The target was the Stage 0 sporulation protein A homolog from Pelotomaculum propionicicum.

Target sequence: MKKRIMIVDDSVFARKMLHKILTSHNYEVVGEFESGCAAVSEYKNLNPDLVTMDIIMDGMNGLEALNQILSIDPFAKIIVVSSHNNKDFIELALQAGALYFIVKPYAKDHLLQVVEDVLSVHVR

Starting binder sequence: SEEEEMKEEIRSQMINIIKTSDVEEAKRRLQILINMVRRLIKHKAKNGDVSEEKKLLKRLLEFDEESQEDDGKIEELKKFLRKVLQ

Co-folded model of the target and the binder:
């Protein structure tokens, strides 16, 4: 079964690029949101396997959205994809519970490798 | 329980690091593993002793830093993870 991915980014271009990359590589995009608020409100209903999230968005602080999703689902798999490259801010996102941080612009292959690594689970 | 599920995900990521022959994959998975352990610590800290998890986190962070300079550290990491999984 295809893994189900939710995209959160206020850039139309960024969302369309991620959608195309993911769906062309056997992932299902189950939701696209331009705000942290909208993503938080739909997270439980959509129940995605993975969230890609930009932390630079209008409205709700991206770290707040990250925290709220993790309070809803402590197992949420969140990859931050953002042009914000300050080391302290990257560390804050990871300490808040993001599993990986990808700085824009990114190579398609790197994005796909990280998605695979986050989603793959082998049980002994 | 949530704690047991988090531990199972962590064990699975450790196994994935041990199995891969791709050094760059191992480095990416180490970063993911570190963040999974941080989440477990945050979850447990409310009502439990996290001293063992913090020791694990400290060792993983050392491997992460060292492997940026020397790919040979990935084999040492795998040896360490095999011991943890015993």
């Amino acid at each position: 079964m295809k893994k189900r991915i939710m995209i959160v980014d206020d850039s139309v271009f960024a969302r369309k690029m991620l959608h195309k990359i993911l769906t062309s590589h056997n992932y299902e995009v189950v939701g696209e949101f331009e705000s942290g608020c909208a993503a938080v409100s739909e997270y439980k209903n959509l129940n995605p396997d993975l969230v890609t999230m930009d932390i630079i968005m209008d409205g709700m602080n991206g770290l707040e959205a990250l925290n709220q999703i993790l309070s809803i689902d402590p197992f949420a798999k969140i990859i931050v994809v953002s042009s914000h490259n300050n080391k302290d801010f990257i560390e804050l996102a990871l300490q808040a519970g993001a599993l990986y941080f990808i700085v824009k612009p990114y190579a398609k292959d790197h994005l796909l490798q990280v998605v695979e690594d986050v989603l793959s689970v082998h049980v002994r | 329980s949530e704690e047991e599920e988090m531990k199972e995900e962590i064990r699975s990521q450790m196994i994935n690091i041990i199995k891969t022959s791709d050094v760059e994959e191992a480095k990416r998975r180490l970063q993911i593993l570190i963040n999974m352990v941080r989440r477990l610590i945050k979850h447990k800290a409310k009502n439990g002793d996290v001293s063992e998890e913090k020791k694990l986190l400290k060792r993983l962070l050392e491997f992460d830093e060292e492997s940026q300079e020397d790919d040979g550290k990935i084999e040492e990491l795998k040896k360490f993870l095999r011991k943890v999984l015993q």

All structures and binding effects described here were predicted by computation, not measured.

The first step, M36L in the binder's second helix, strengthened predicted binding. The methionine had only grazed target L99, whereas the leucine rested against both L99 and V121, suggesting that its branched side chain fitted this hydrophobic patch better. Two hydrogen bonds disappeared, from binder R29 to the target D117 backbone and from binder Q31 to target Y100. The variant became the incumbent, the best design so far and the basis for further swaps.

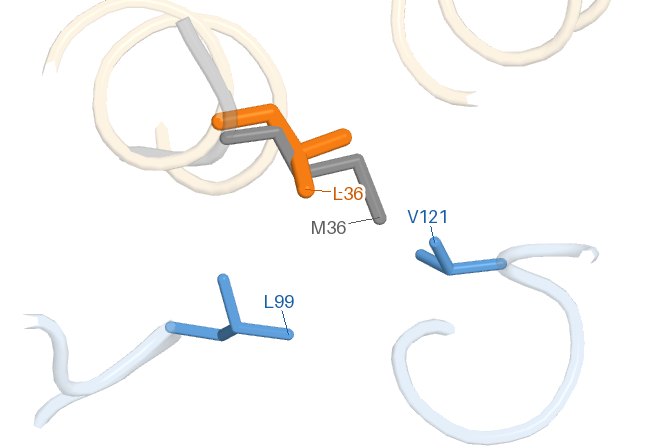
M36L is shown beside target L99 and V121, with the old side chain gray, the new one orange and target residues blue. Throughout, dashed lines are the polar contacts of just the one model drawn; only those that persist from model to model count as bonds in the text.

With R39E, on the same helix, predicted binding was far weaker. The arginine had hydrogen-bonded to the backbone of target P74, A76 and G97 while lying against G97 and L99. Glutamate cannot donate hydrogen bonds to backbone carbonyls, a plausible cause, although the variant could not be placed reliably on the target.

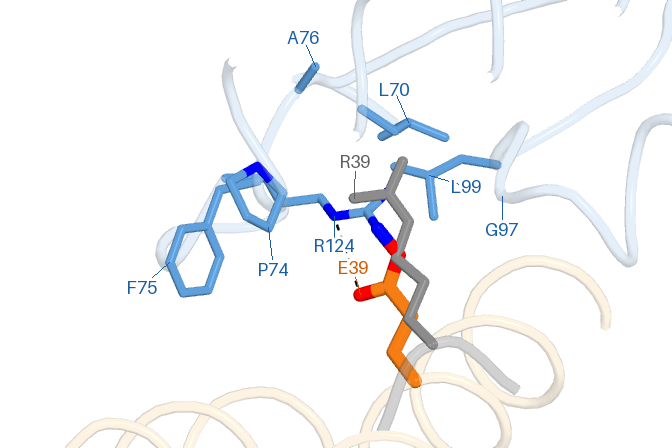
R39E is shown with target L70, P74, F75, A76, G97, L99 and R124.

Pairing R29L with Q31N in the second helix left predicted binding essentially unchanged. Leucine still touched target D117 but gave up the arginine's salt bridge to it and hydrogen bond to target S120. The shorter amide at binder position 31 remained against target Y100. Neither swap was kept.

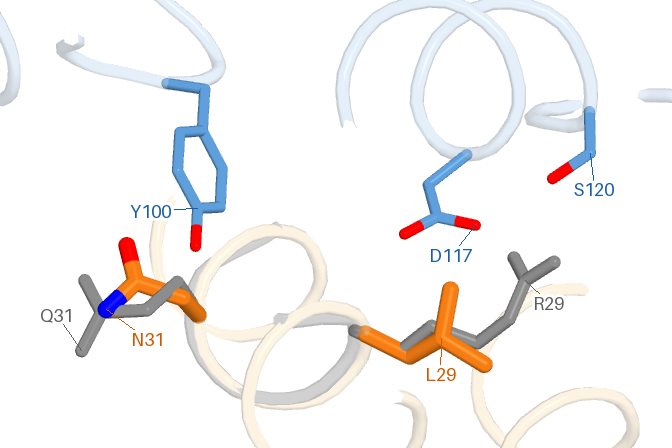
R29L and Q31N appear with target Y100, D117 and S120.

E5D, in the first helix, performed on a par with the incumbent in silico. Aspartate preserved the charge and the contact with target F75, and an added contact with target V123 brought no evident benefit.

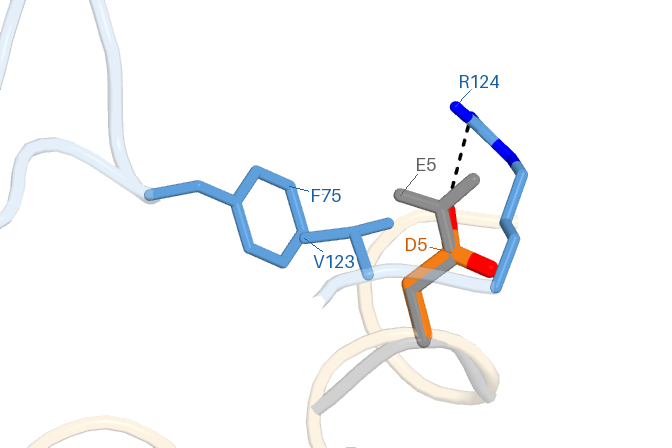
E5D is drawn beside target F75, V123 and R124.

Tried alone, R29L again made little difference to predicted binding. The leucine retained only a contact with target D117, while binder Q31 regained its hydrogen bond to target Y100. The arginine's polar interactions thus appeared dispensable or readily offset.

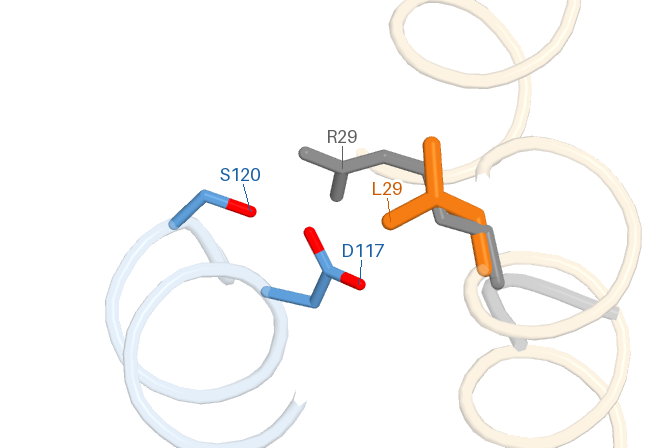
R29L is shown with target D117 and S120.

The first-helix swap M6W underperformed in silico. Tryptophan kept the methionine's contact with target F75 and also reached P74, but binder E9 lost its own contact with F75. The bulky ring may have disturbed the neighboring packing.

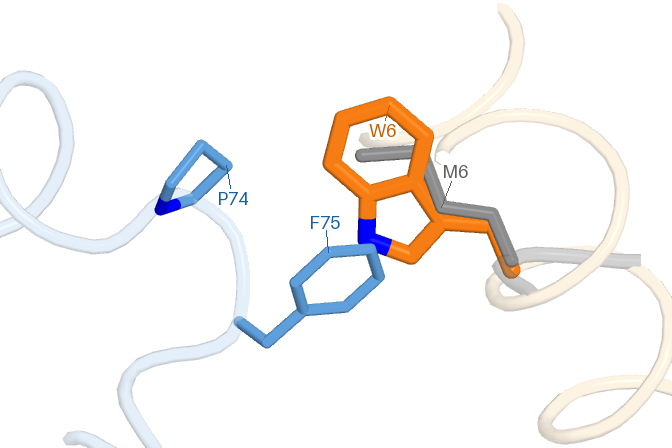
M6W appears beside target P74 and F75.

Predicted binding became much weaker with R39L. Leucine met target F75 but made none of the arginine's backbone hydrogen bonds. Binder E5 and E9 left F75 and bonded to the backbone of target R124 and H122, respectively, and binder R29 no longer nestled against target D117. These changes suggested that the arginine had helped to position the whole binder.

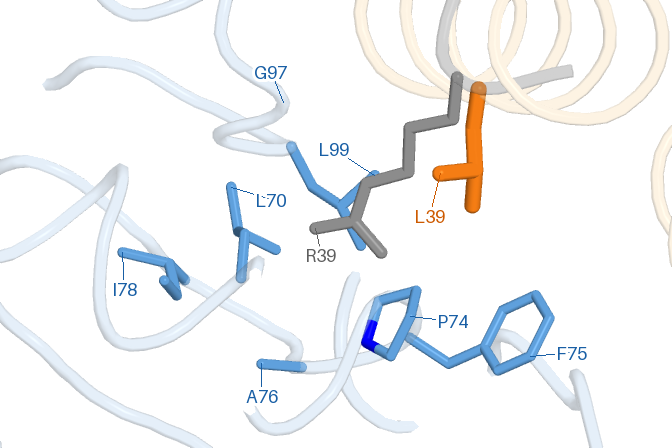
R39L is drawn with target L70, P74, F75, A76, I78, G97 and L99.

The next step, R29S, roughly matched the incumbent in silico. Serine made no lasting contact with the target, further evidence that the arginine's links to target D117 and S120 contributed little overall.

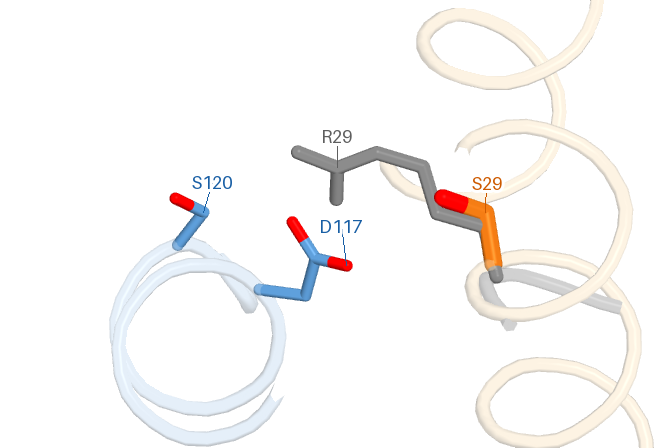
R29S is shown beside target D117 and S120.

Combining E9I in the first helix with R39L produced a design that underperformed by a wide margin in silico. Binder E9 had touched target F75, V121 and V123, whereas isoleucine touched F75 and H122; binder L39 reached only target G97. Since R39L alone had caused a large loss, the step showed only that E9I did not rescue it.

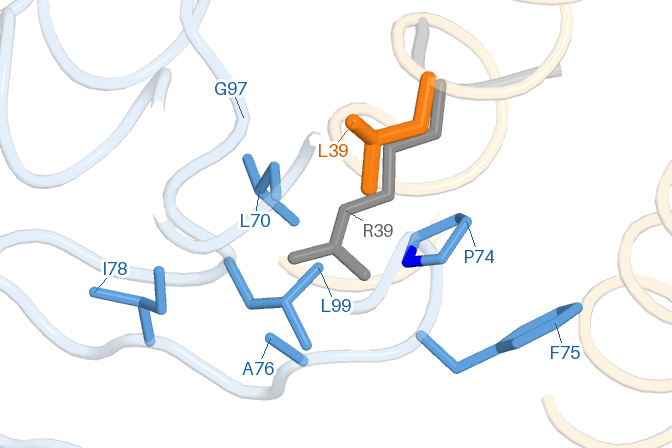
The R39L swap of this pair appears with target L70, P74, F75, A76, I78, G97 and L99.

R39V also weakened predicted binding greatly. The short valine merely brushed target P74. As with R39L alone, binder E5 and E9 left target F75, E9 bonded to the target H122 backbone, and binder R29 lost its packing against target D117. Neither acidic nor aliphatic replacements had stood in for R39, which pointed to a need for its reach and hydrogen-bond donors.

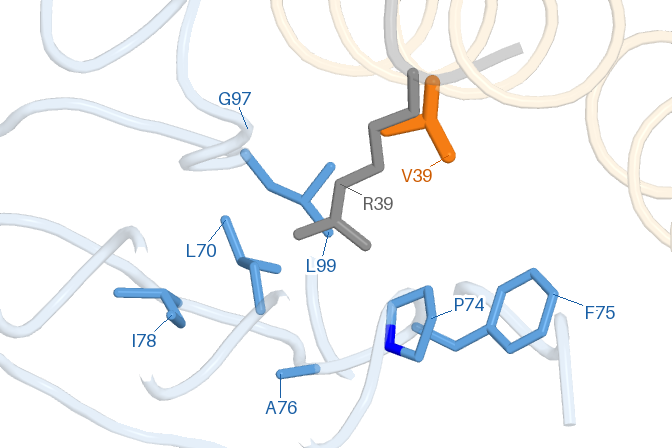
R39V is shown with target L70, P74, F75, A76, I78, G97 and L99.

In the second helix, N35F heavily underperformed the incumbent in silico. Asparagine had lain against target L94 and L99 and hydrogen-bonded to the L99 backbone; phenylalanine touched A98 and L99 without that bond. Binder E9, R28 and I32 gained contacts with target H122, V114 and V121, respectively, but binder E5, M6 and E9 all parted from target F75. The large ring probably shifted the binder as well as removing a polar anchor.

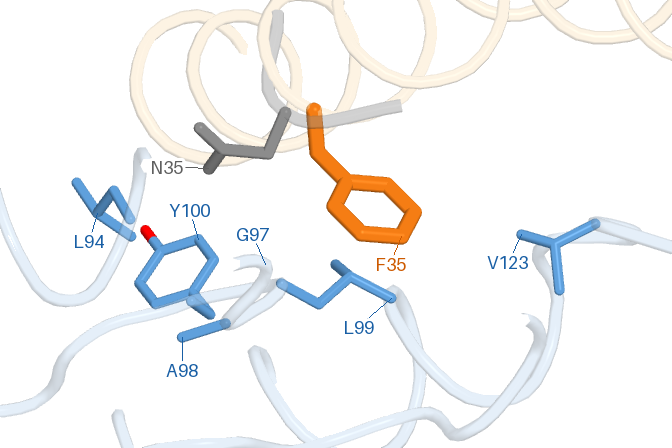
N35F is drawn with target L94, G97, A98, L99, Y100 and V123.

When R29D and R38F were introduced together in the second helix, predicted binding was far weaker. No reliable bound arrangement emerged, so the new contacts were unknown. Binder R38 had formed a salt bridge with target E91, which phenylalanine cannot do, and had leaned on target Q95. Aspartate at binder position 29 may also have been repelled by target D117, so neither swap could be blamed alone.

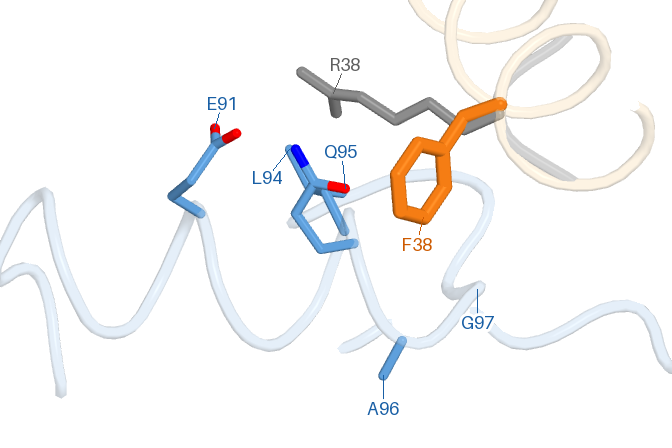
R38F, with the variant laid onto the earlier design's pose, appears beside target E91, L94, Q95, A96 and G97.

E5N had no appreciable effect on predicted binding. Asparagine sat against target F75 as glutamate had, implying that this binder position did not require a negative charge.

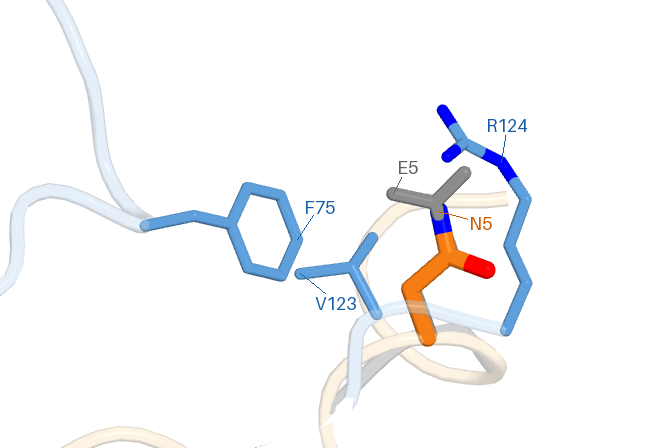
E5N is shown with target F75, V123 and R124.

R29Q ran about level with the incumbent in silico. Glutamine only skimmed target D117, without the salt bridge or the bond to target S120, consistent with the tolerance of other neutral residues here. The incumbent still carried M36L alone.

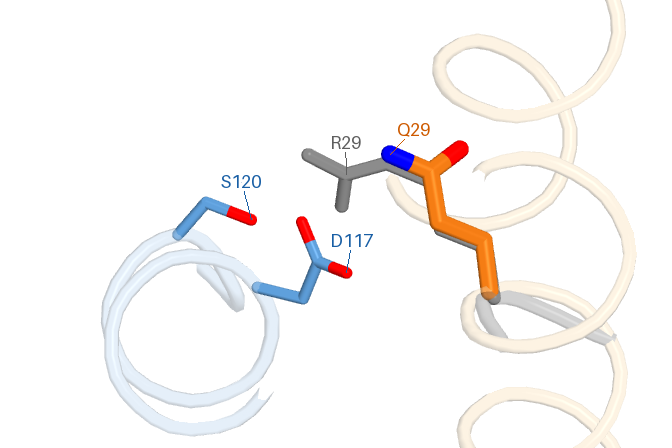
R29Q appears beside target D117 and S120.

The following step joined E9Q in the first helix to E25K in the second, and it outperformed the incumbent in silico. Binder E25 had placed a negative charge near target D117; lysine instead lay against D117 and formed salt bridges with it and target E116. Binder Q9 kept target F75 and V121, lost V123 and hydrogen-bonded to the H122 backbone. In addition, binder S12 met target H122, and binder Q31 recovered its bond to target Y100. Turning repulsion into attraction was a plausible contributor, but neither swap was tested alone. Both were carried forward.

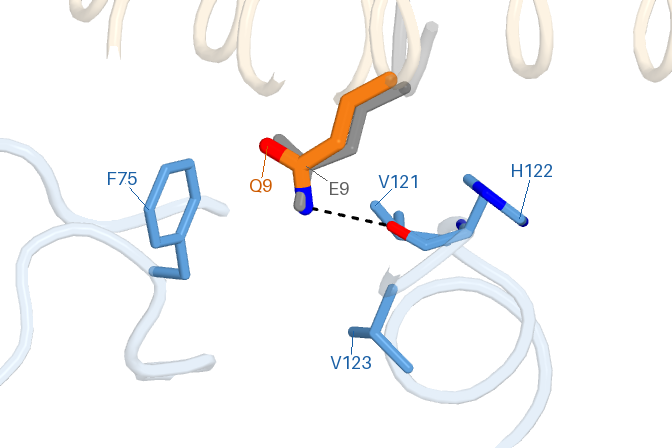
E9Q is drawn with target F75, V121, H122 and V123.

Against this new incumbent, E2V in the first helix left predicted binding about the same. Valine added target P74 to the glutamate's contact with F75, and binder E5 gained packing and a salt bridge with target R124. The contacts did not explain why these additions brought no gain.

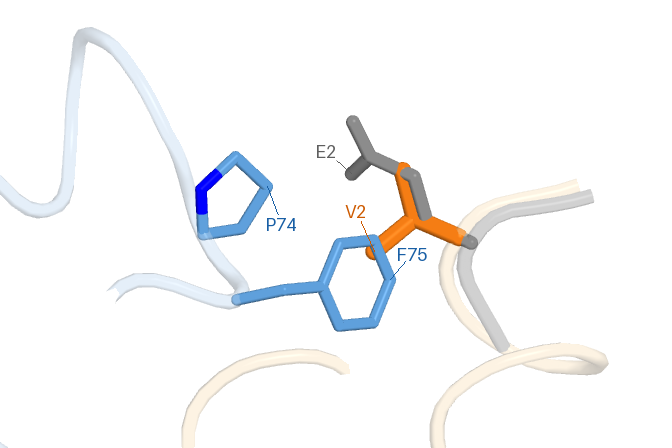
E2V is shown beside target P74 and F75.

E2I was likewise neutral in silico. Isoleucine touched target P74 in place of F75, suggesting that a hydrophobic side chain offered little at this end of the helix. Neither swap at position 2 was retained.

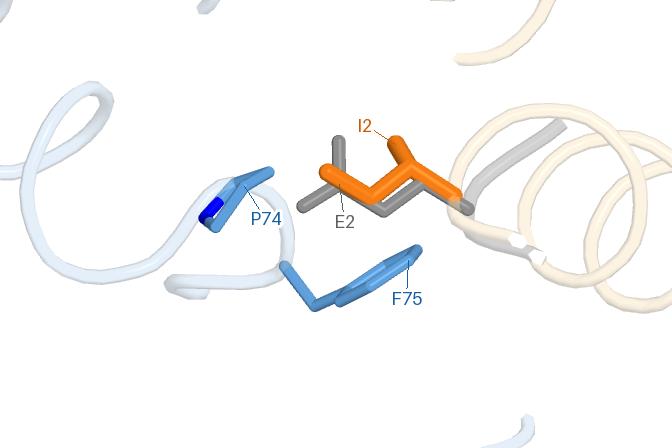
E2I appears with target P74 and F75.

The best design overall carried E9Q, E25K and M36L. It far outperformed the starting binder in silico, and its interface was predicted with confidence.

Final binder sequence: SEEEEMKEQIRSQMINIIKTSDVEKAKRRLQILINLVRRLIKHKAKNGDVSEEKKLLKRLLEFDEESQEDDGKIEELKKFLRKVLQ

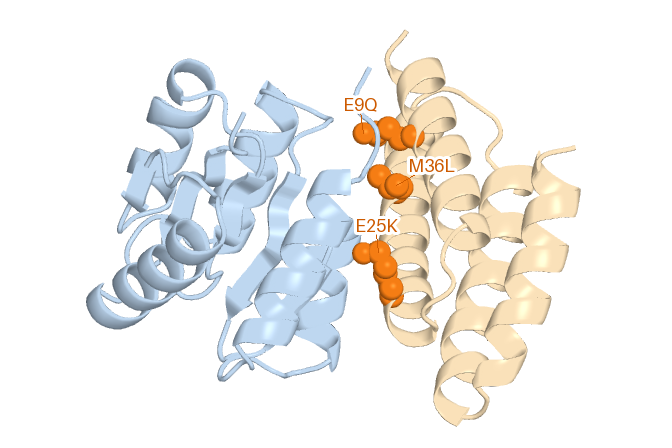
The final complex is shown with the target pale blue, the binder pale orange and the side chains that differ from the start as orange spheres.

For this target, the predictions favored a binder whose second helix hydrogen-bonded to exposed target backbone: a long donor, R39, for target P74, A76 and G97, and a compact amide, N35, for target L99. Beside these they favored leucine at binder position 36, against target L99 and V121. Positive charges faced the target's acidic residues, with K25 at target E116 and D117, R28 at D117 and R38 at E91, although their individual contributions were not isolated. Binder I32, never varied, lay against target Y100, D117 and V118. On the first helix, the favored design kept E2, E5, M6 and Q9 around target F75, with the Q9 amide reaching the target H122 backbone.

Binder positions 2 and 5 tolerated the swaps tried, and position 29 accepted neutral residues, all without predicted gain. The predictions argued against acidic or aliphatic residues at binder position 39, bulky aromatics at positions 6 and 35, and the combination of R29D with R38F.